Reading a nanobody interface on an Aureibaculum DUF6984 protein

The starting design is a 112-residue nanobody with no confident pose against its target, a DUF6984 family protein from Aureibaculum, so where it sits is uncertain. All structures and outcomes here are computed from models of the interface, not measured.

Target sequence, possibly a single domain: MKPIRDLTKEEIELTTYLLSLIPEFDVEIPKKAWTMDDEEMGSISFDLEGKAEFGEVLIQAEYEDTDGVTVLITLTEDKGGNLFELDFWKTDFTKLIEYPKPEKINQENDNN

Starting nanobody: EVQLVESGGGLVQAGGSLRLSCVASGIDLENSITAWYRQPPGNERDWVATIMANYPIYADSVKGRFTVSRDNAKNTLYLQMNSLEPEDTATYYCWDNSGNIWGQGTLVTVSS

Backbone model:
Amino acid sequence: MKPIRDLTKEEIELTTYLLSLIPEFDVEIPKKAWTMDDEEMGSISFDLEGKAEFGEVLIQAEYEDTDGVTVLITLTEDKGGNLFELDFWKTDFTKLIEYPKPEKINQENDNN
Amino acid sequence: EVQLVESGGGLVQAGGSLRLSCVASGIDLENSITAWYRQPPGNERDWVATIMANYPIYADSVKGRFTVSRDNAKNTLYLQMNSLEPEDTATYYCWDNSGNIWGQGTLVTVSS
Repeated sequence: MKPIRDLTKEEIELTTYLLSLIPEFDVEIPKKAWTMDDEEMGSISFDLEGKAEFGEVLIQAEYEDTDGVTVLITLTEDKGGNLFELDFWKTDFTKLIEYPKPEKINQENDNN
Repeated sequence: EVQLVESGGGLVQAGGSLRLSCVASGIDLENSITAWYRQPPGNERDWVATIMANYPIYADSVKGRFTVSRDNAKNTLYLQMNSLEPEDTATYYCWDNSGNIWGQGTLVTVSS
């Protein structure tokens, strides 16, 4: 059974910030999520009933954890246009040490 | 069956260039997060570059020298390596998130 819970303040702040980077994208941030079993990398799912299907990636960003390891952040939507997952990928596959504040997020590295 | 097969490794002199390929079967790279990692002799595996939805991200040590790209028609991930240094000597691995799968690796040796 998935432990459904309220989003933390940090999760709300990060999700709000990431959505602000997407032009003209206006989706309501869910109040509840569950922590995914990703070896403590901190990923959460907004699919409380387990019935949604992945639709597409909304935005990708990165930050450097306190141990100097790059962490990739991916926010996705389901096929219905609702938020699906906020995913964290620490590039050495170890657990997340510090949850990122918005000011640590780097997206200017997009190679346009 | 899901498979990643790297190729293009070899011996190259410092300052030279090399292009690695990773051919995928059983998965569609266009809709996944795909990355290059490398393992220098006697060291741990290090992240090199990731591509998702045509959005490349690079480790600091390779920025400006390496370029990751994807050919969706060939379902192939590439790593163009320029201005190679002896420190780039490693076995290079392709990795894909959707299958959580690694290739067998391809050895790159950069001589001084």

Numbering runs sequentially along each chain rather than following an antibody scheme. Each trial alters the current lead, the best design so far, and is compared with it. Substitutions are always in the nanobody, and target residues are marked as such.

Trial 1, I57T in CDR2, scores level with the start. It trades a hydrophobic side chain for a smaller, polar one, but neither design docks convincingly, so there are no contacts to interpret. I57 stays.

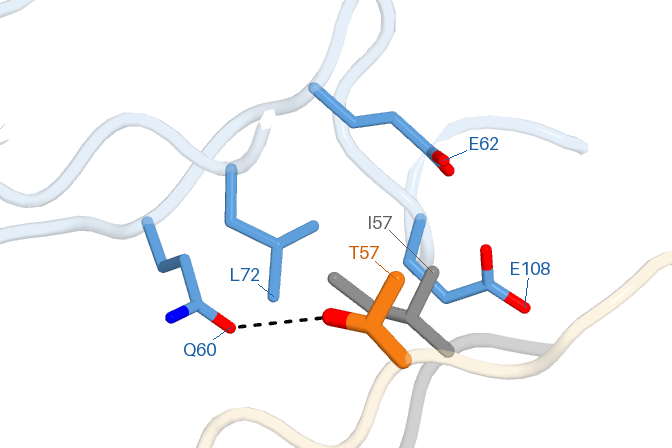
I57T near target Q60, E62, L72 and E108, with the old side chain gray, the new one orange and target residues blue. These views use one predicted model apiece and draw its polar contacts as dashes; the discussion ignores those that don't recur across predictions.

Trial 2, P56T in CDR2, is favored by the calculation. Where the proline had no reliable placement, threonine brushes the target's tail from E108 to N111. Such light contact explains little, though removing proline may let the loop settle differently. This becomes the current lead.

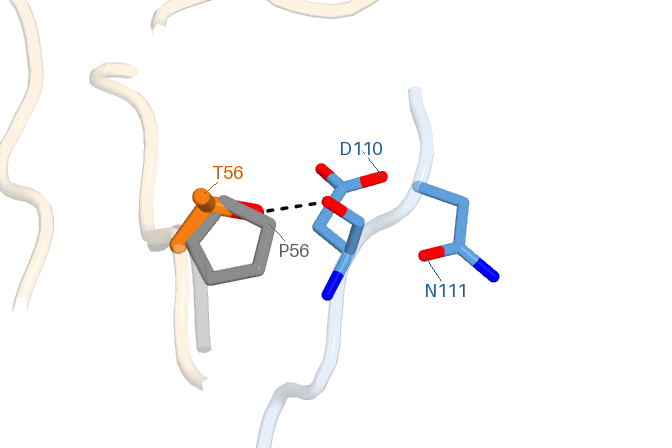
P56T beside target D110 and N111.

Trial 3, I33L in CDR1, is predicted to boost binding greatly. Isoleucine rests on target W89, while leucine reaches both W89 and L72. Moving the branch point one carbon outward seems to help it span these hydrophobic strand residues. Nearby, Y55 gains contact with target E62, and Y37 loses its packing against target T91. L33 is carried forward.

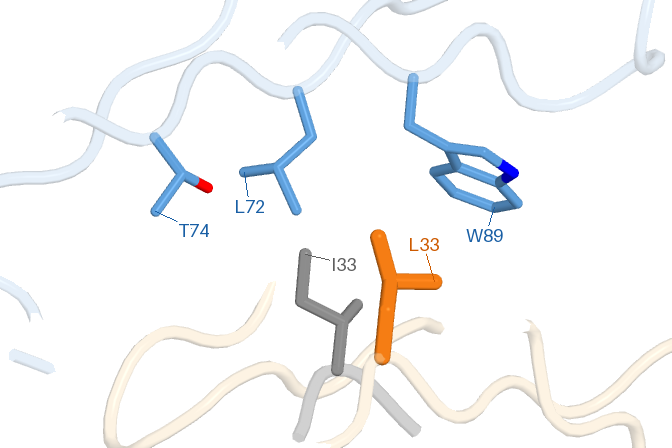
I33L with target L72, T74 and W89.

Trial 4, Y55F in CDR2, scores below the current lead. Tyrosine lies against target Q60, A61, E62, L72 and E108, hydrogen bonding to E62 and the E108 backbone. Phenylalanine keeps Q60, A61 and L72 and adds N109, but loses both bonds, and I57 also leaves target E62. New backbone bonds to target D110 apparently do not make up for this. Y55 stays.

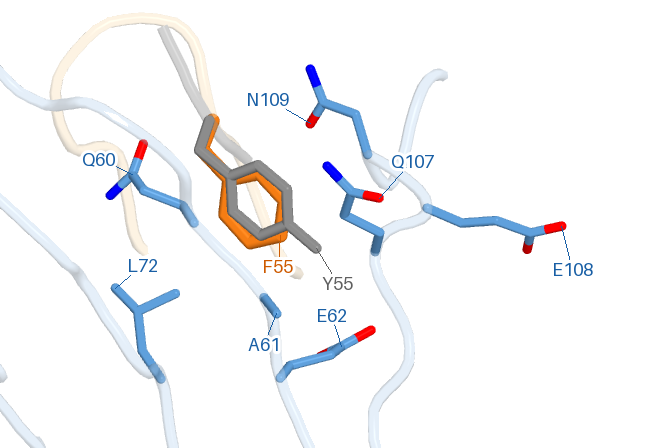
Y55F among target Q60, A61, E62, L72 and E108.

Trial 5, M52R+Y58K+N97R, is predicted to be advantageous. In CDR2, R52 keeps methionine's contact with target T74 and adds a salt bridge to target D87 and a backbone hydrogen bond to target Q60. K58 bonds to the backbone of target N112, where tyrosine had no stable partner. In CDR3, N97 only grazed target W89, whereas R97 lies against it and also pairs with D87. Y55 stops packing against target E62. Long, positive side chains plausibly suit this acidic target, but the credit cannot be divided. All three enter the current lead.

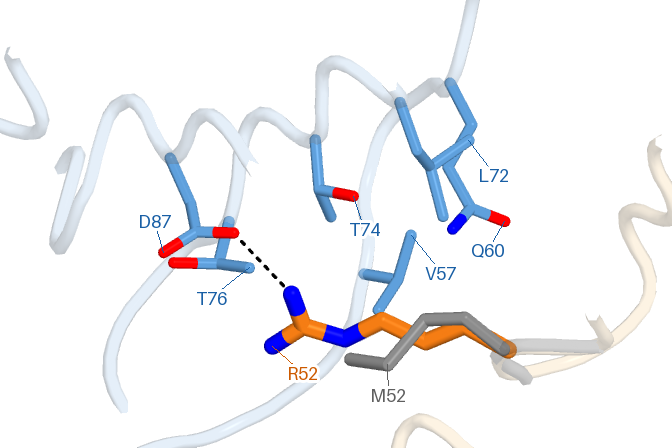
M52R with target Q60, T74 and D87.

Trial 6, Y55L, is predicted to diminish binding sharply. Leucine retains only target Q60, giving up A61, L72 and E108. L33 also loses target L72, and R52 its bond to Q60, despite new contacts from A35 and R97. A broad, flat ring seems necessary to cover this patch, and Y55 remains.

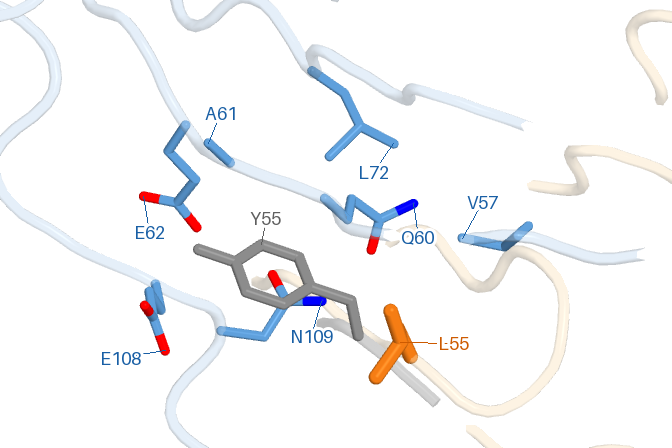
Y55L facing target Q60, A61, L72 and E108.

Trial 7, I57V, is disfavored. Isoleucine spans target E62 and L72, but valine, one carbon shorter, reaches only L72. Its neighbors rearrange: R52 and Y55 move onto the target's V57 while losing their hold on target Q60 and A61, respectively, and L33 leaves L72. With a pose established, reach at this position appears to matter. I57 is kept.

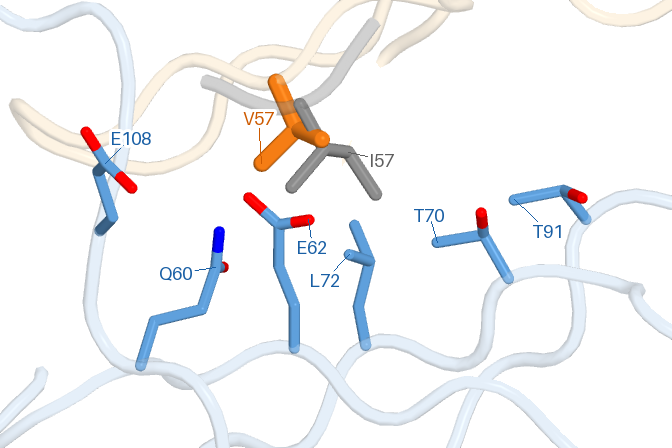
I57V beside target E62 and L72.

Trial 8, R52G+Y55K+I57E, scores far below the current lead. Glycine removes the salt bridge to target D87 and the contact with T74. Lysine still bonds to the target's E108 backbone but abandons Q60, A61 and L72. Glutamate loses target L72 and puts a negative charge beside target E62. Any of these could hurt, and none is adopted.

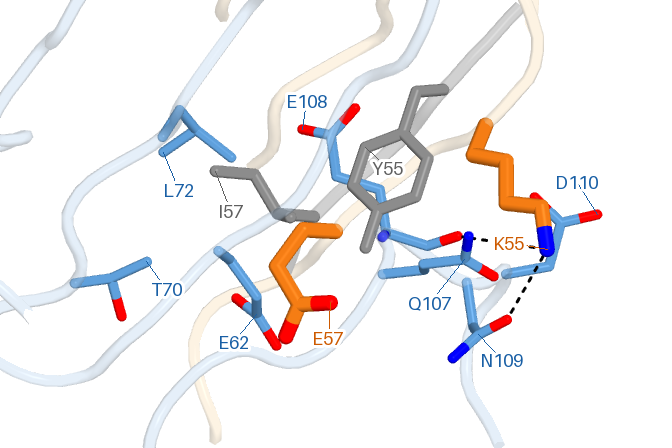
Y55K and I57E near target E62, L72, E108 and N109.

Trial 9, W95M in CDR3, is predicted to be severely damaging. Methionine touches the same target residues as tryptophan, W89 and F93, yet the pose shifts. L33 loses target L72, and R52 loses target Q60 and T74. The rigid indole probably braces the nanobody against these aromatics in a way a flexible chain cannot, so keeping the same partners need not mean keeping the same fit. W95 stays.

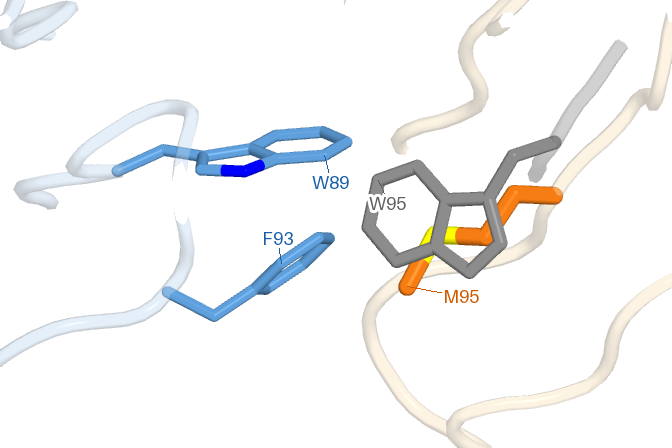
W95M against target W89 and F93.

Trial 10, A53Y in CDR2, is predicted to be tolerated, with no clear gain. Alanine touches the target's V57, and tyrosine adds target F54 and T74. However, N31 loses F54, L33 loses target L72, and K58 loses its bond to target N112. The gains and losses may simply cancel, and the current lead keeps A53.

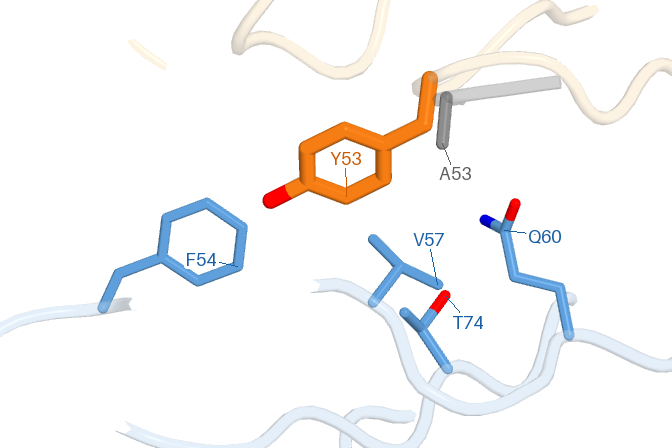
A53Y with target F54, V57 and T74.

Trial 11, N31Y in CDR1, leaves predicted binding essentially unchanged. Both side chains lie against target F54, and tyrosine adds a hydrogen bond to target E56. That bond brings no evident benefit, perhaps because water competes well for it. N31 remains.

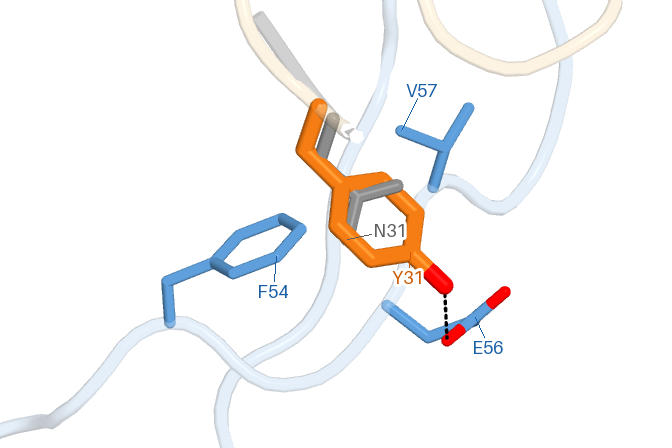
N31Y near target F54 and E56.

Trial 12, R52N, is strongly disfavored by the calculation. Asparagine packs against and hydrogen bonds to target Q60 but no longer reaches T74 or D87. N31, L33 and A53 also lose target contacts. This single substitution suggests that arginine's length, charge or both help hold the interface, so R52 stays.

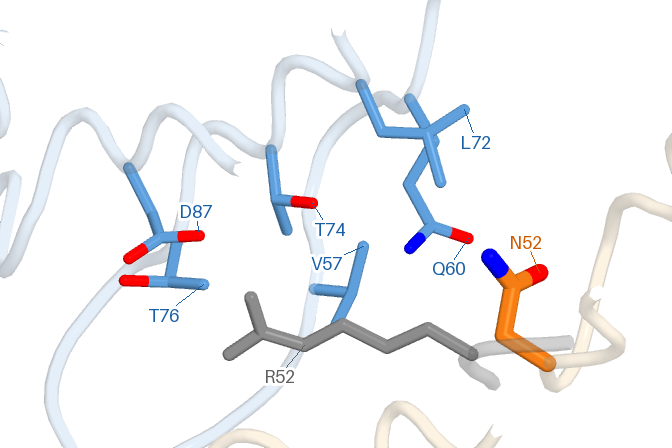
R52N facing target Q60, T74 and D87.

Trial 13, L33V+A35I+R97I, is predicted to weaken binding drastically. In the current lead all three positions meet target W89, A35 only lightly, while L33 also touches target L72 and R97 pairs with target D87. The variant has no dependable pose. Shortening one side chain, enlarging another and removing a charge may spoil the fit around W89, but the cause cannot be isolated. The set is dropped.

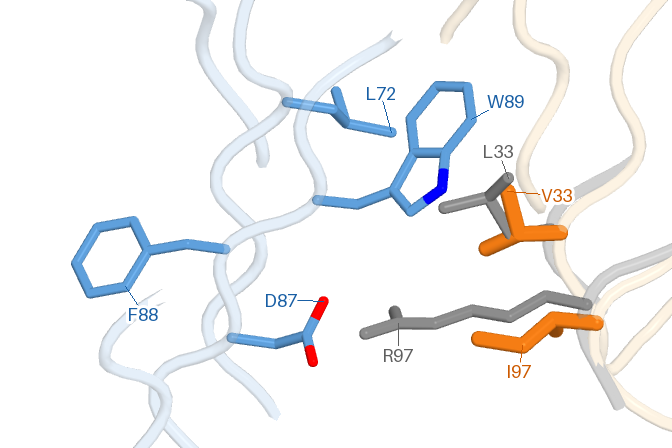
R97I and L33V, laid onto the earlier design's pose, with target L72, D87, F88 and W89.

Trial 14, Y55F again, now alongside R52, K58 and R97, scores about even with the current lead. Phenylalanine loses the bond to the target's E108 backbone but keeps Q60, A61, L72 and E108 and adds Q107 and N109. The nanobody's N54 and T56 form new hydrogen bonds to target N109. Unlike in trial 4, tyrosine has no bond to target E62 to lose, which may explain the difference. Y55 is retained.

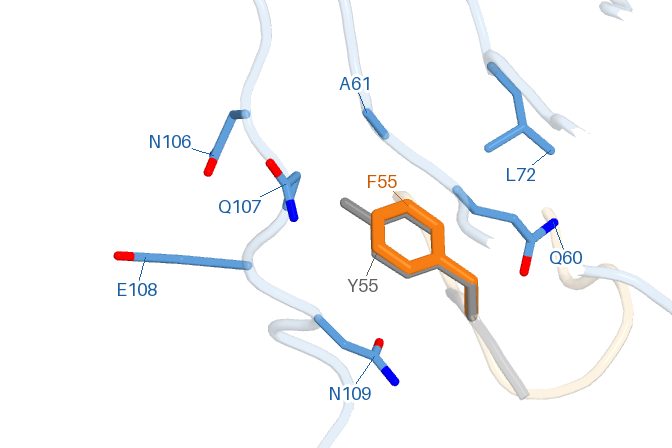
Y55F with target Q60, A61, L72 and Q107 to N109.

Trial 15, I57Y, falls far below the current lead. Tyrosine keeps target E62 and L72 and adds N109, but the pose moves. L33, R52 and Y55 lose target L72, Q60 and A61, respectively. Taken with the valine result, this suggests a space that fits isoleucine closely. I57 stays.

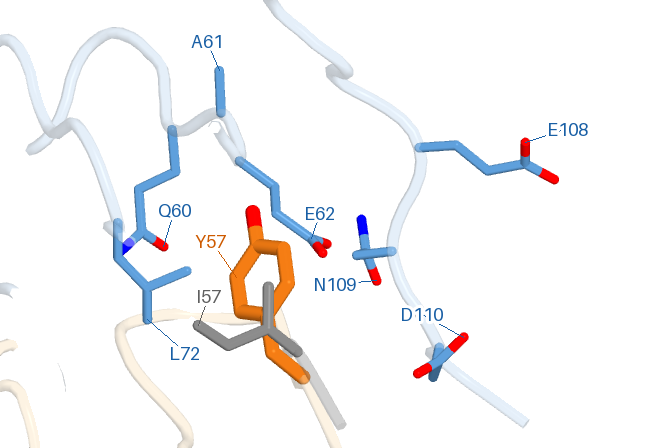
I57Y near target E62, L72 and N109.

Trial 16, L33P+R52M+K58Y, is predicted to be heavily damaging. Proline keeps target W89 but loses L72. Methionine retains the backbone bond to target Q60 and touches L72, yet gives up T74 and D87. Tyrosine forfeits the bond to target N112. The result fits the earlier evidence at positions 33 and 52 without singling out either, and none of the three is kept.

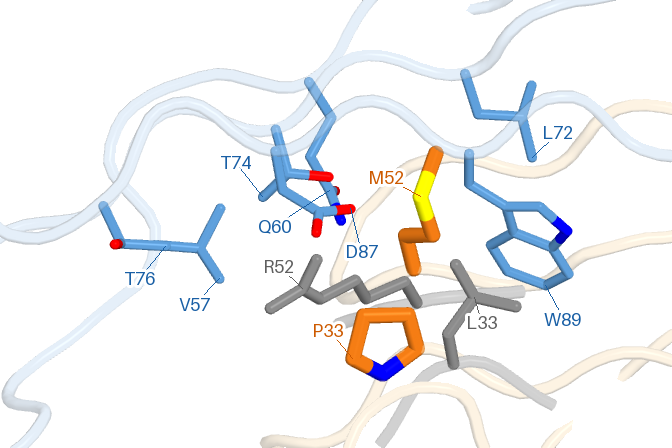
R52M and L33P with target Q60, L72, T74, D87 and W89.

The best design overall is the one from trial 5, I33L+M52R+P56T+Y58K+N97R. It scores far above the start and has a confidently predicted interface.

Final nanobody: EVQLVESGGGLVQAGGSLRLSCVASGIDLENSLTAWYRQPPGNERDWVATIRANYTIKADSVKGRFTVSRDNAKNTLYLQMNSLEPEDTATYYCWDRSGNIWGQGTLVTVSS

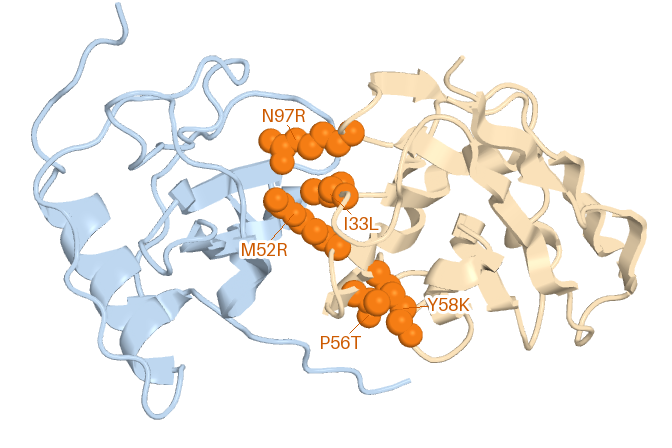
The final complex, with the target pale blue, the nanobody pale orange and side chains that differ from the start as orange spheres.

The predictions favor a binder that covers the target's hydrophobic L72, W89 and F93 with closely fitting side chains: leucine at 33, isoleucine at 57 and tryptophan at 95. Framework residues Y37, W47 and W102 extend that coverage around target T70, W89, T91 and F93, though none is varied here. Position 55 does best with an aromatic ring over target Q60, A61 and L72, and the value of its hydroxyl depends on context. Target D87 appears to want a long, positive partner, with direct support for R52 and only combined evidence for R97. K58, which meets the target's tail, is likewise never tested alone. T56 is preferred to proline, while positions 31 and 53 accept tyrosine without gain.

The calculations argue against shortening R52, giving up the rings at 55 or 95, and making position 57 smaller or bulkier. A negative charge beside target E62 also looks unpromising, though it is tested only in combination. New contacts are not enough in themselves: several strongly disfavored variants gain them around target W89 while losing their hold on L72 and Q60.